Q: The target is an RbsD/FucU domain-containing protein from Salinibacterium.

Target sequence: MISAPIIHPPILSALAAAGHKSTIMIADAHFAAATTAGRRATVAYLNFTEGTPLTSDVLATLMQMVPFERYTSMVTPDGFHSPVSAEVEALLGSDVPHDLLEREEFYDLIRGDDLILCIVTGDTRRFANVLVTVGVNTRSTVS

Starting minibinder: QSLIELLRELARVIKTEPQYAIVTRAISYVLEAAESGDEEDAETAARVLRAAARSSLRFFRFHGEDDEESREVRRLAERALERVDRMQ

A: All structures and binding outcomes here come from computation rather than measurement.

Q: Does the first change, R25W, make the binder less sticky toward the target?

A: Yes, it is predicted to be less sticky. The binder's Arg25 hydrogen-bonds to the backbone of target Leu91 and rests against Leu92. Tryptophan yields no reliable pose, perhaps because its rigid ring cannot reproduce arginine's flexible reach.

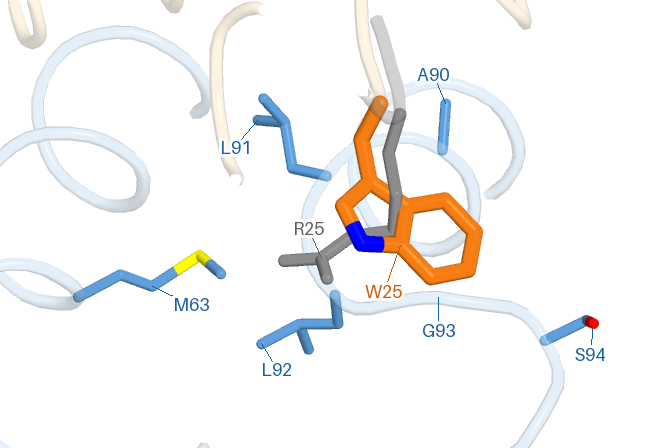
R25W overlaid on the parent's pose near target Leu91 and Leu92, with the old side chain gray, the new orange and target residues blue. Throughout, dashed lines are the polar contacts of just the one model drawn; the description keeps to bonds found in a majority of the models.

Q: Does I22M weaken the interaction?

A: No, the predicted interaction tightens greatly. In the binder's second helix, Ile22 touches only target Met63, whereas Met22 also reaches Ala60 and Leu91. A longer, unbranched chain probably fits this hydrophobic patch better, although binder Ser55 loses a backbone hydrogen bond to target Gln64. This design becomes the parent.

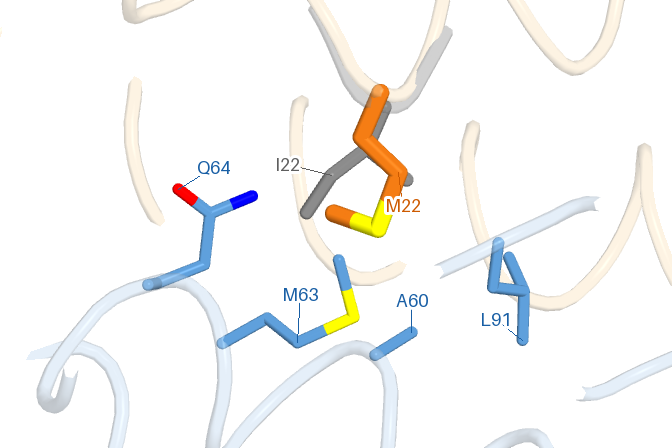
I22M beside target Ala60, Met63, Gln64 and Leu91.

Q: Is V48T deleterious to binding?

A: Yes, severely so in the prediction. Val48, in the binder's third helix, lies against target Glu87 and Ala90, and threonine leaves the complex uncertain. The two are similar in shape, so the likely cost is putting a hydroxyl where a methyl belongs.

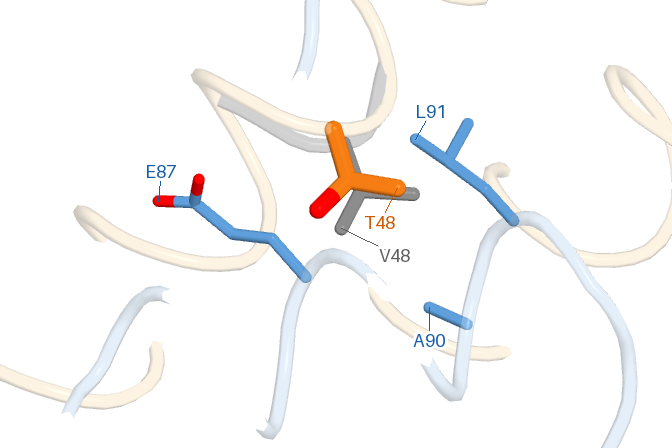
V48T beside target Glu87, Ala90 and Leu91.

Q: Is the binder less sticky with P18Q?

A: Yes, much less, as modelled. Pro18 sits in a binder loop and only grazes target Arg139; with glutamine, no dependable pose emerges. So faint a contact hardly explains the loss, but proline's rigidity may help shape the loop.

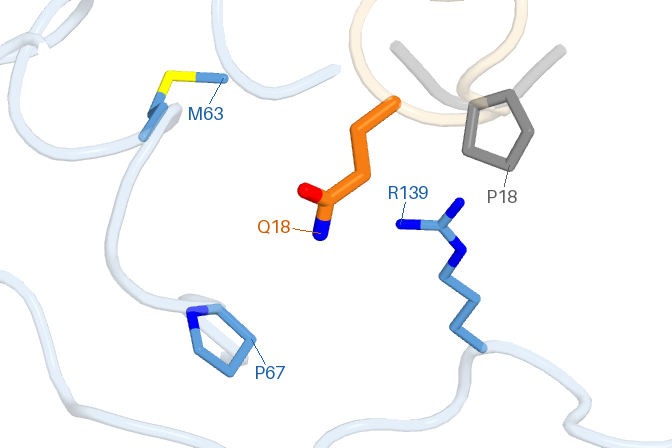
P18Q overlaid on the parent's pose near target Met63, Pro67 and Arg139.

Q: Does R25N weaken the interaction?

A: Yes, it is predicted to. Asparagine keeps the binder's contact with target Gly93 but seems too short for the hydrogen bond to Leu91's backbone. Binder Ser55 and Arg58 gain hydrogen bonds, while Arg47 and Ala51 lose contacts.

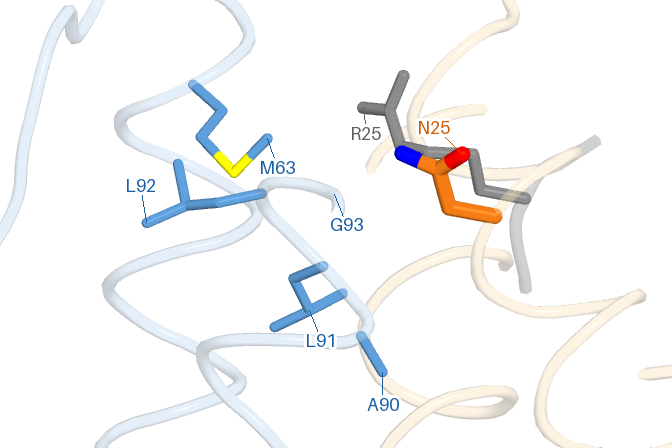
R25N near target Leu91, Leu92 and Gly93.

Q: Would S55Q be deleterious?

A: Yes, the computed loss is large. Binder Ser55 nestles against target Ala60 and hydrogen-bonds to Gln64. Glutamine is also polar, yet gives no trustworthy pose, which suggests there is little room for a longer chain.

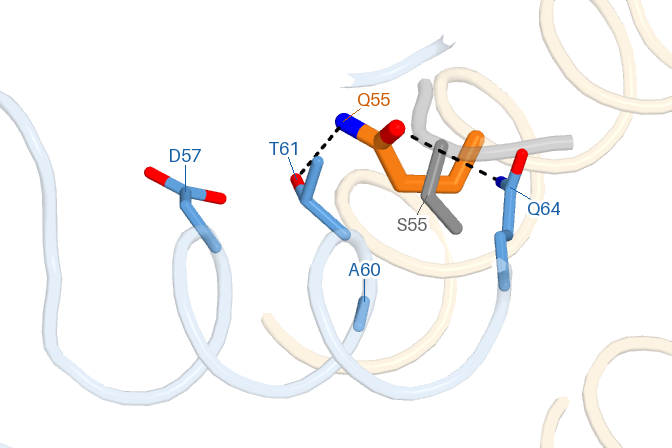
S55Q beside target Asp57, Ala60, Thr61 and Gln64.

Q: Does A51Y reduce stickiness?

A: Yes, predicted stickiness falls sharply. Binder Ala51 fits against target Ser56 and Leu91. With tyrosine the binder finds no clear placement, probably because the ring is too large for the gap between the helices.

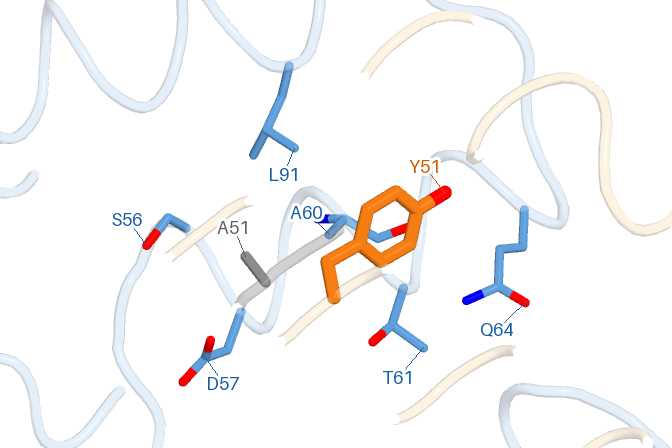
A51Y near target Ser56, Ala60 and Leu91.

Q: Does M22F loosen the interaction?

A: Yes, the modelled interaction weakens. Phenylalanine keeps methionine's contacts with target Ala60, Met63 and Leu91 and adds Gln64. The binder gains contacts at Arg58 and Phe62, but its Ser55 comes away from Ala60 and its Phe59 from Gln64. The stiff ring may displace the neighboring helix.

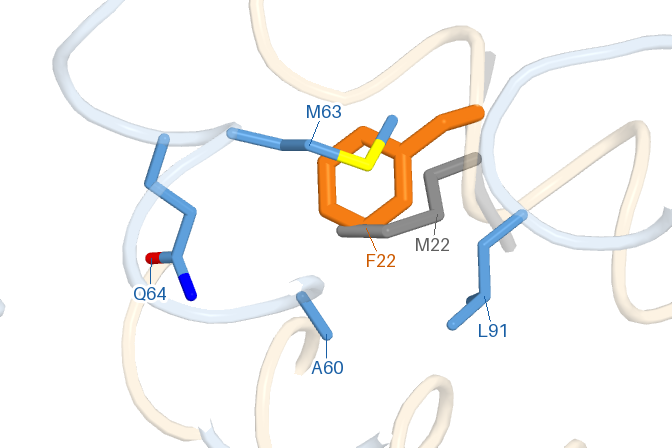
M22F beside target Ala60, Met63, Gln64 and Leu91.

Q: Is T16N deleterious?

A: No, it is predicted to be advantageous. Neither residue at this binder loop position steadily touches the target, but binder Ser56 gains a hydrogen bond to target Gln64. The effect is presumably indirect, perhaps through loop shape. The parent now carries I22M and T16N.

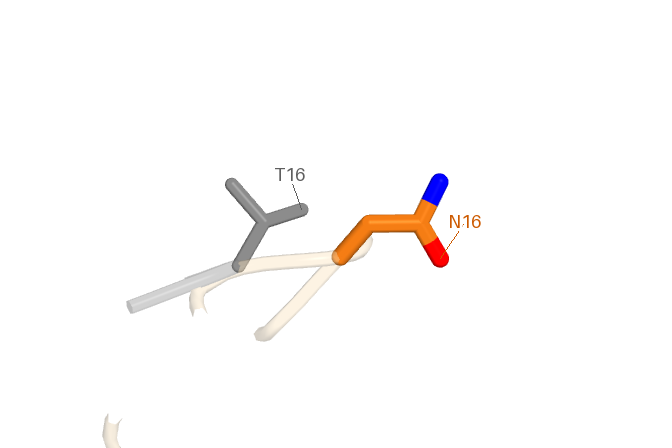
T16N, with no target residue close enough to draw.

Q: With F62A, does the binder become less sticky?

A: Yes, according to the prediction. Alanine still touches target Ser3 and Ala4, as phenylalanine does, but binder Ser56 loses its hydrogen bond to Gln64. Removing the ring may shift how this part of the third helix sits.

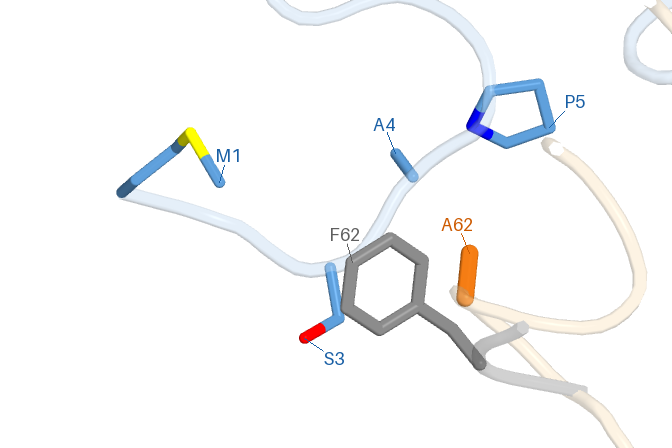
F62A beside target Met1, Ser3, Ala4 and Pro5.

Q: Do R25N, R50M and F62R together weaken the interaction?

A: Yes, they are predicted to weaken it greatly, and no reliable pose remains. In the parent, Arg25 hydrogen-bonds to the backbone of target Ala90 and Leu91, Arg50 forms a salt bridge with target Asp57, and Phe62 meets target Ser3 and Ala4. R25N is unfavorable alone in an earlier parent, but each change's share here is unknown.

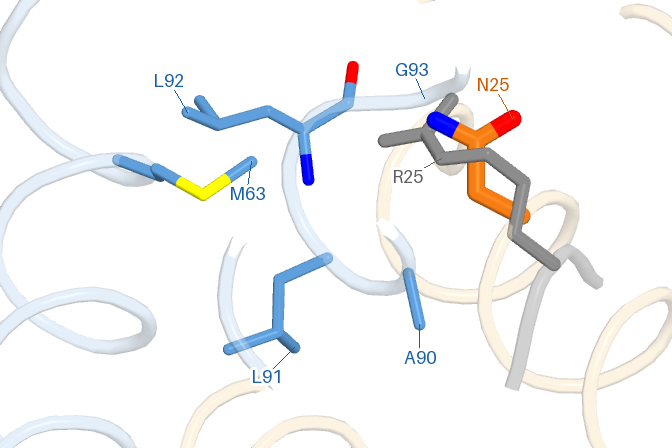
R25N, one of this trial's changes, near target Ala90, Leu91 and Gly93.

Q: Is the combination of S55A, S56Q and F59G deleterious?

A: No, it comes out roughly neutral in the prediction, and the parent stays. Binder positions 55 and 56 lose their hydrogen bonds to target Gln64, though Ala55 lies against both Ala60 and Gln64, and Gln56 brushes Gln64. Gly59 gives up phenylalanine's contacts with target Pro5 and Gln64. The contacts do not explain why these losses cost so little.

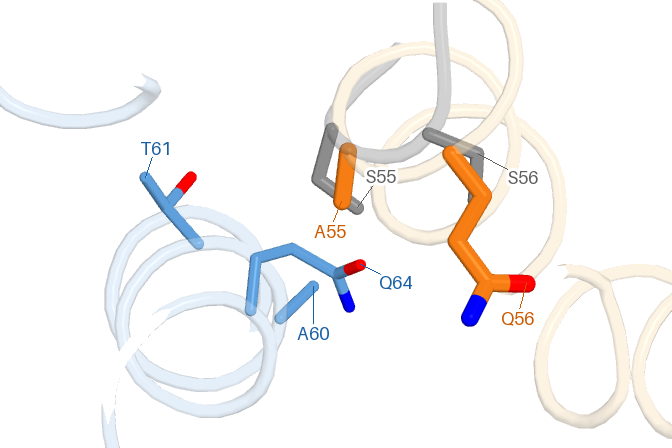
S55A and S56Q near target Ala60, Thr61 and Gln64.

Q: Do R47A, S55T and F59L make the binder less sticky?

A: Yes, far less in the model, with no settled pose. Binder Arg47 touches target Leu54 and forms a salt bridge with Glu87, despite the like charge of nearby Arg125. Alanine cannot make that bridge, threonine may crowd target Ala60, and leucine replaces the ring against Pro5 and Gln64. Any of these could contribute.

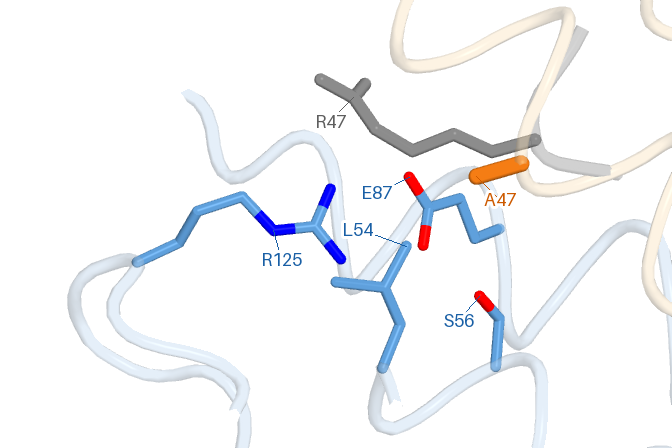
R47A, one of this trial's changes, near target Leu54, Glu87 and Arg125.

Q: Does S55A alone weaken the interaction?

A: Yes, predicted binding is weaker. Alanine keeps the contact with target Ala60 but lacks the hydroxyl that bonds to Gln64, and binder Ser56 loses its bond there too. The neutral result alongside S56Q and F59G suggests that the cost depends on the neighbors.

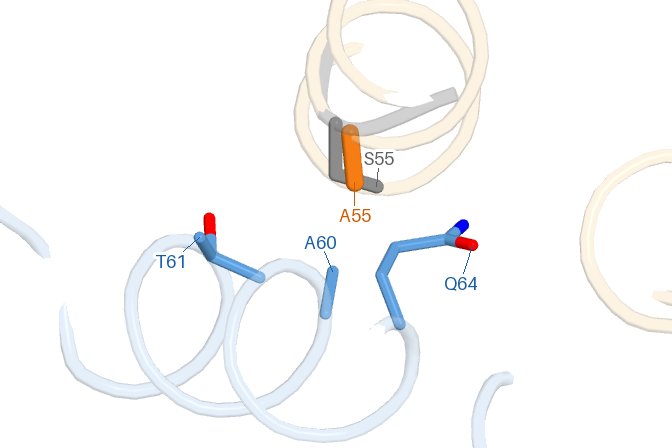
S55A beside target Ala60, Thr61 and Gln64.

Q: Are R25I, T44V and A52G deleterious together?

A: Yes, strongly, as computed, and the binder's placement becomes uncertain. Isoleucine cannot make Arg25's hydrogen bonds to the target backbone. Valine removes a hydroxyl near target Ala86 and Glu87, and glycine may destabilize the binder helix where Ala52 skims target Ala60 and Leu91. Their effects cannot be separated.

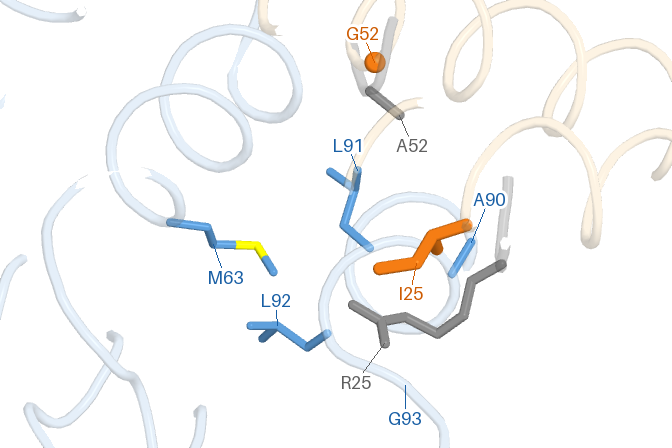
R25I and A52G near target Met63, Ala90 and Leu91.

Q: Does F59T cost the binder stickiness?

A: Yes, a great deal in the prediction. Binder Phe59 rests on target Pro5 and Gln64, which threonine only skims, and binder Ser56 loses its hydrogen bond. Lost bulk may not be the whole explanation, since glycine is tolerated here alongside S55A and S56Q.

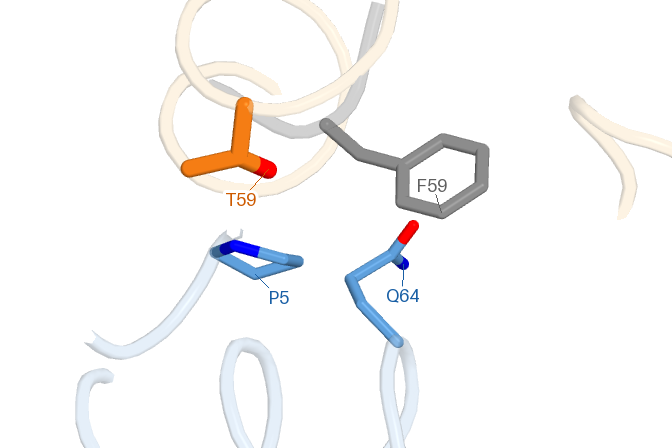
F59T beside target Pro5 and Gln64.

Q: Do T44S, S56Q and F62A weaken the interaction?

A: No, the predicted interaction tightens. Where Thr44 only grazes target Glu87, Ser44 hydrogen-bonds to it. Gln56 keeps just a light touch on target Gln64, and Ala62 adds Pro5 to its contacts with Ser3 and Ala4. Binder Arg58 also gains Pro5 and a hydrogen bond to target Thr61, while Ser55 sits closer against Gln64. Binder Arg50 loses its salt bridge, and Ala51 and Phe59 lose contacts.

Since F62A alone is unfavorable, the gain cannot be assigned to it, and the other two are not tested singly. All three pass into the parent.

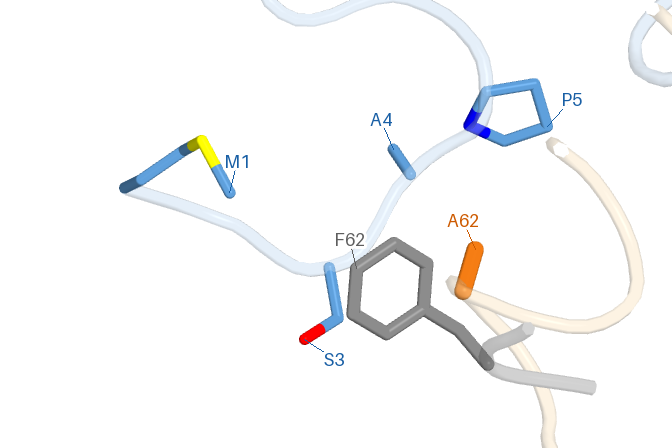
F62A, one of this trial's changes, beside target Ser3, Ala4 and Pro5.

Q: Is the set S44N, A52V and A62M deleterious?

A: Yes, the predicted loss is large, with no credible pose. All three enlarge small binder residues: Ser44 bonded to target Glu87, Ala52 near Ala60 and Leu91, and Ala62 against Ser3, Ala4 and Pro5. Crowding is plausible, though its source is unclear, especially as position 62 accommodates phenylalanine in earlier parents.

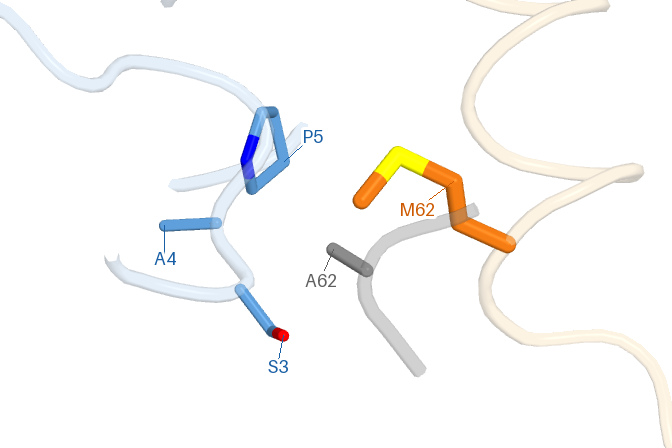
A62M overlaid on the parent's pose near target Ser3, Ala4 and Pro5.

Q: Is the binder less sticky with M87L?

A: No, it is predicted to be about equally sticky. This position in the binder's fourth helix makes no steady target contact with either residue, which fits the neutral result. The parent stays.

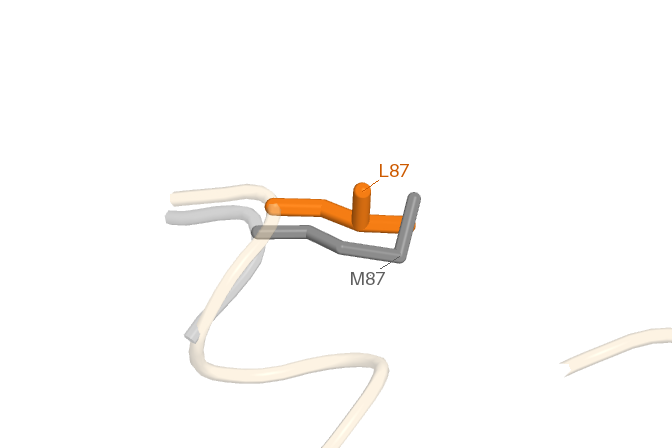
M87L, with no target residue close enough to draw.

Q: Which design is best overall?

A: The one carrying T16N, I22M, T44S, S56Q and F62A. It has a confidently modelled interface and is predicted to bind far better than the starting design.

Final sequence: QSLIELLRELARVIKNEPQYAMVTRAISYVLEAAESGDEEDAESAARVLRAAARSQLRFFRAHGEDDEESREVRRLAERALERVDRMQ

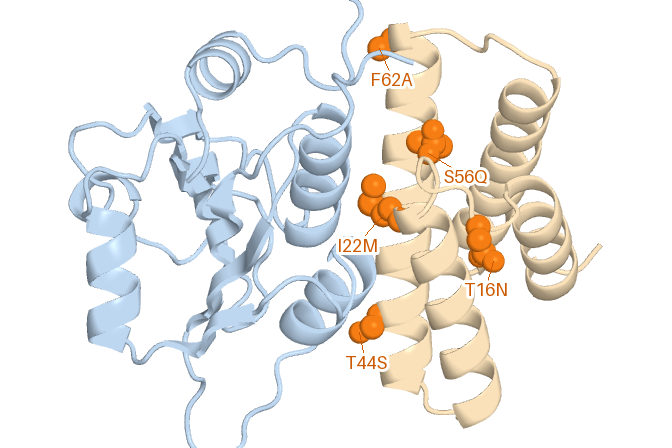
The final complex, with the target pale blue, the binder pale orange and side chains that differ from the start as orange spheres.

Q: What does this target want from a binder?

A: The predictions favor an interface carried by the binder's second and third helices. Position 22 suits flexible, hydrophobic methionine against target Ala60, Met63 and Leu91, more than isoleucine or phenylalanine. Position 25 suits arginine, which reaches the backbone of target Ala90 and Leu91. Binder Val48 supplies a nonpolar contact nearby, Ala51 stays small against target Ser56, and Ser55 offers a compact hydrogen-bonding group to target Gln64.

Around that core, the best design meets target Glu87 with Ser44 and Arg47, Ala90 with Tyr29, Thr61 with Arg58 and Gln64 with Phe59, though only the last is tested singly. Ser44, Gln56 and Ala62 are favored as a set, and the binder's loop prefers Asn16 and Pro18.

The predictions argue against bulk at binder positions 51 and 55, threonine at 48 or 59, and replacing Arg25.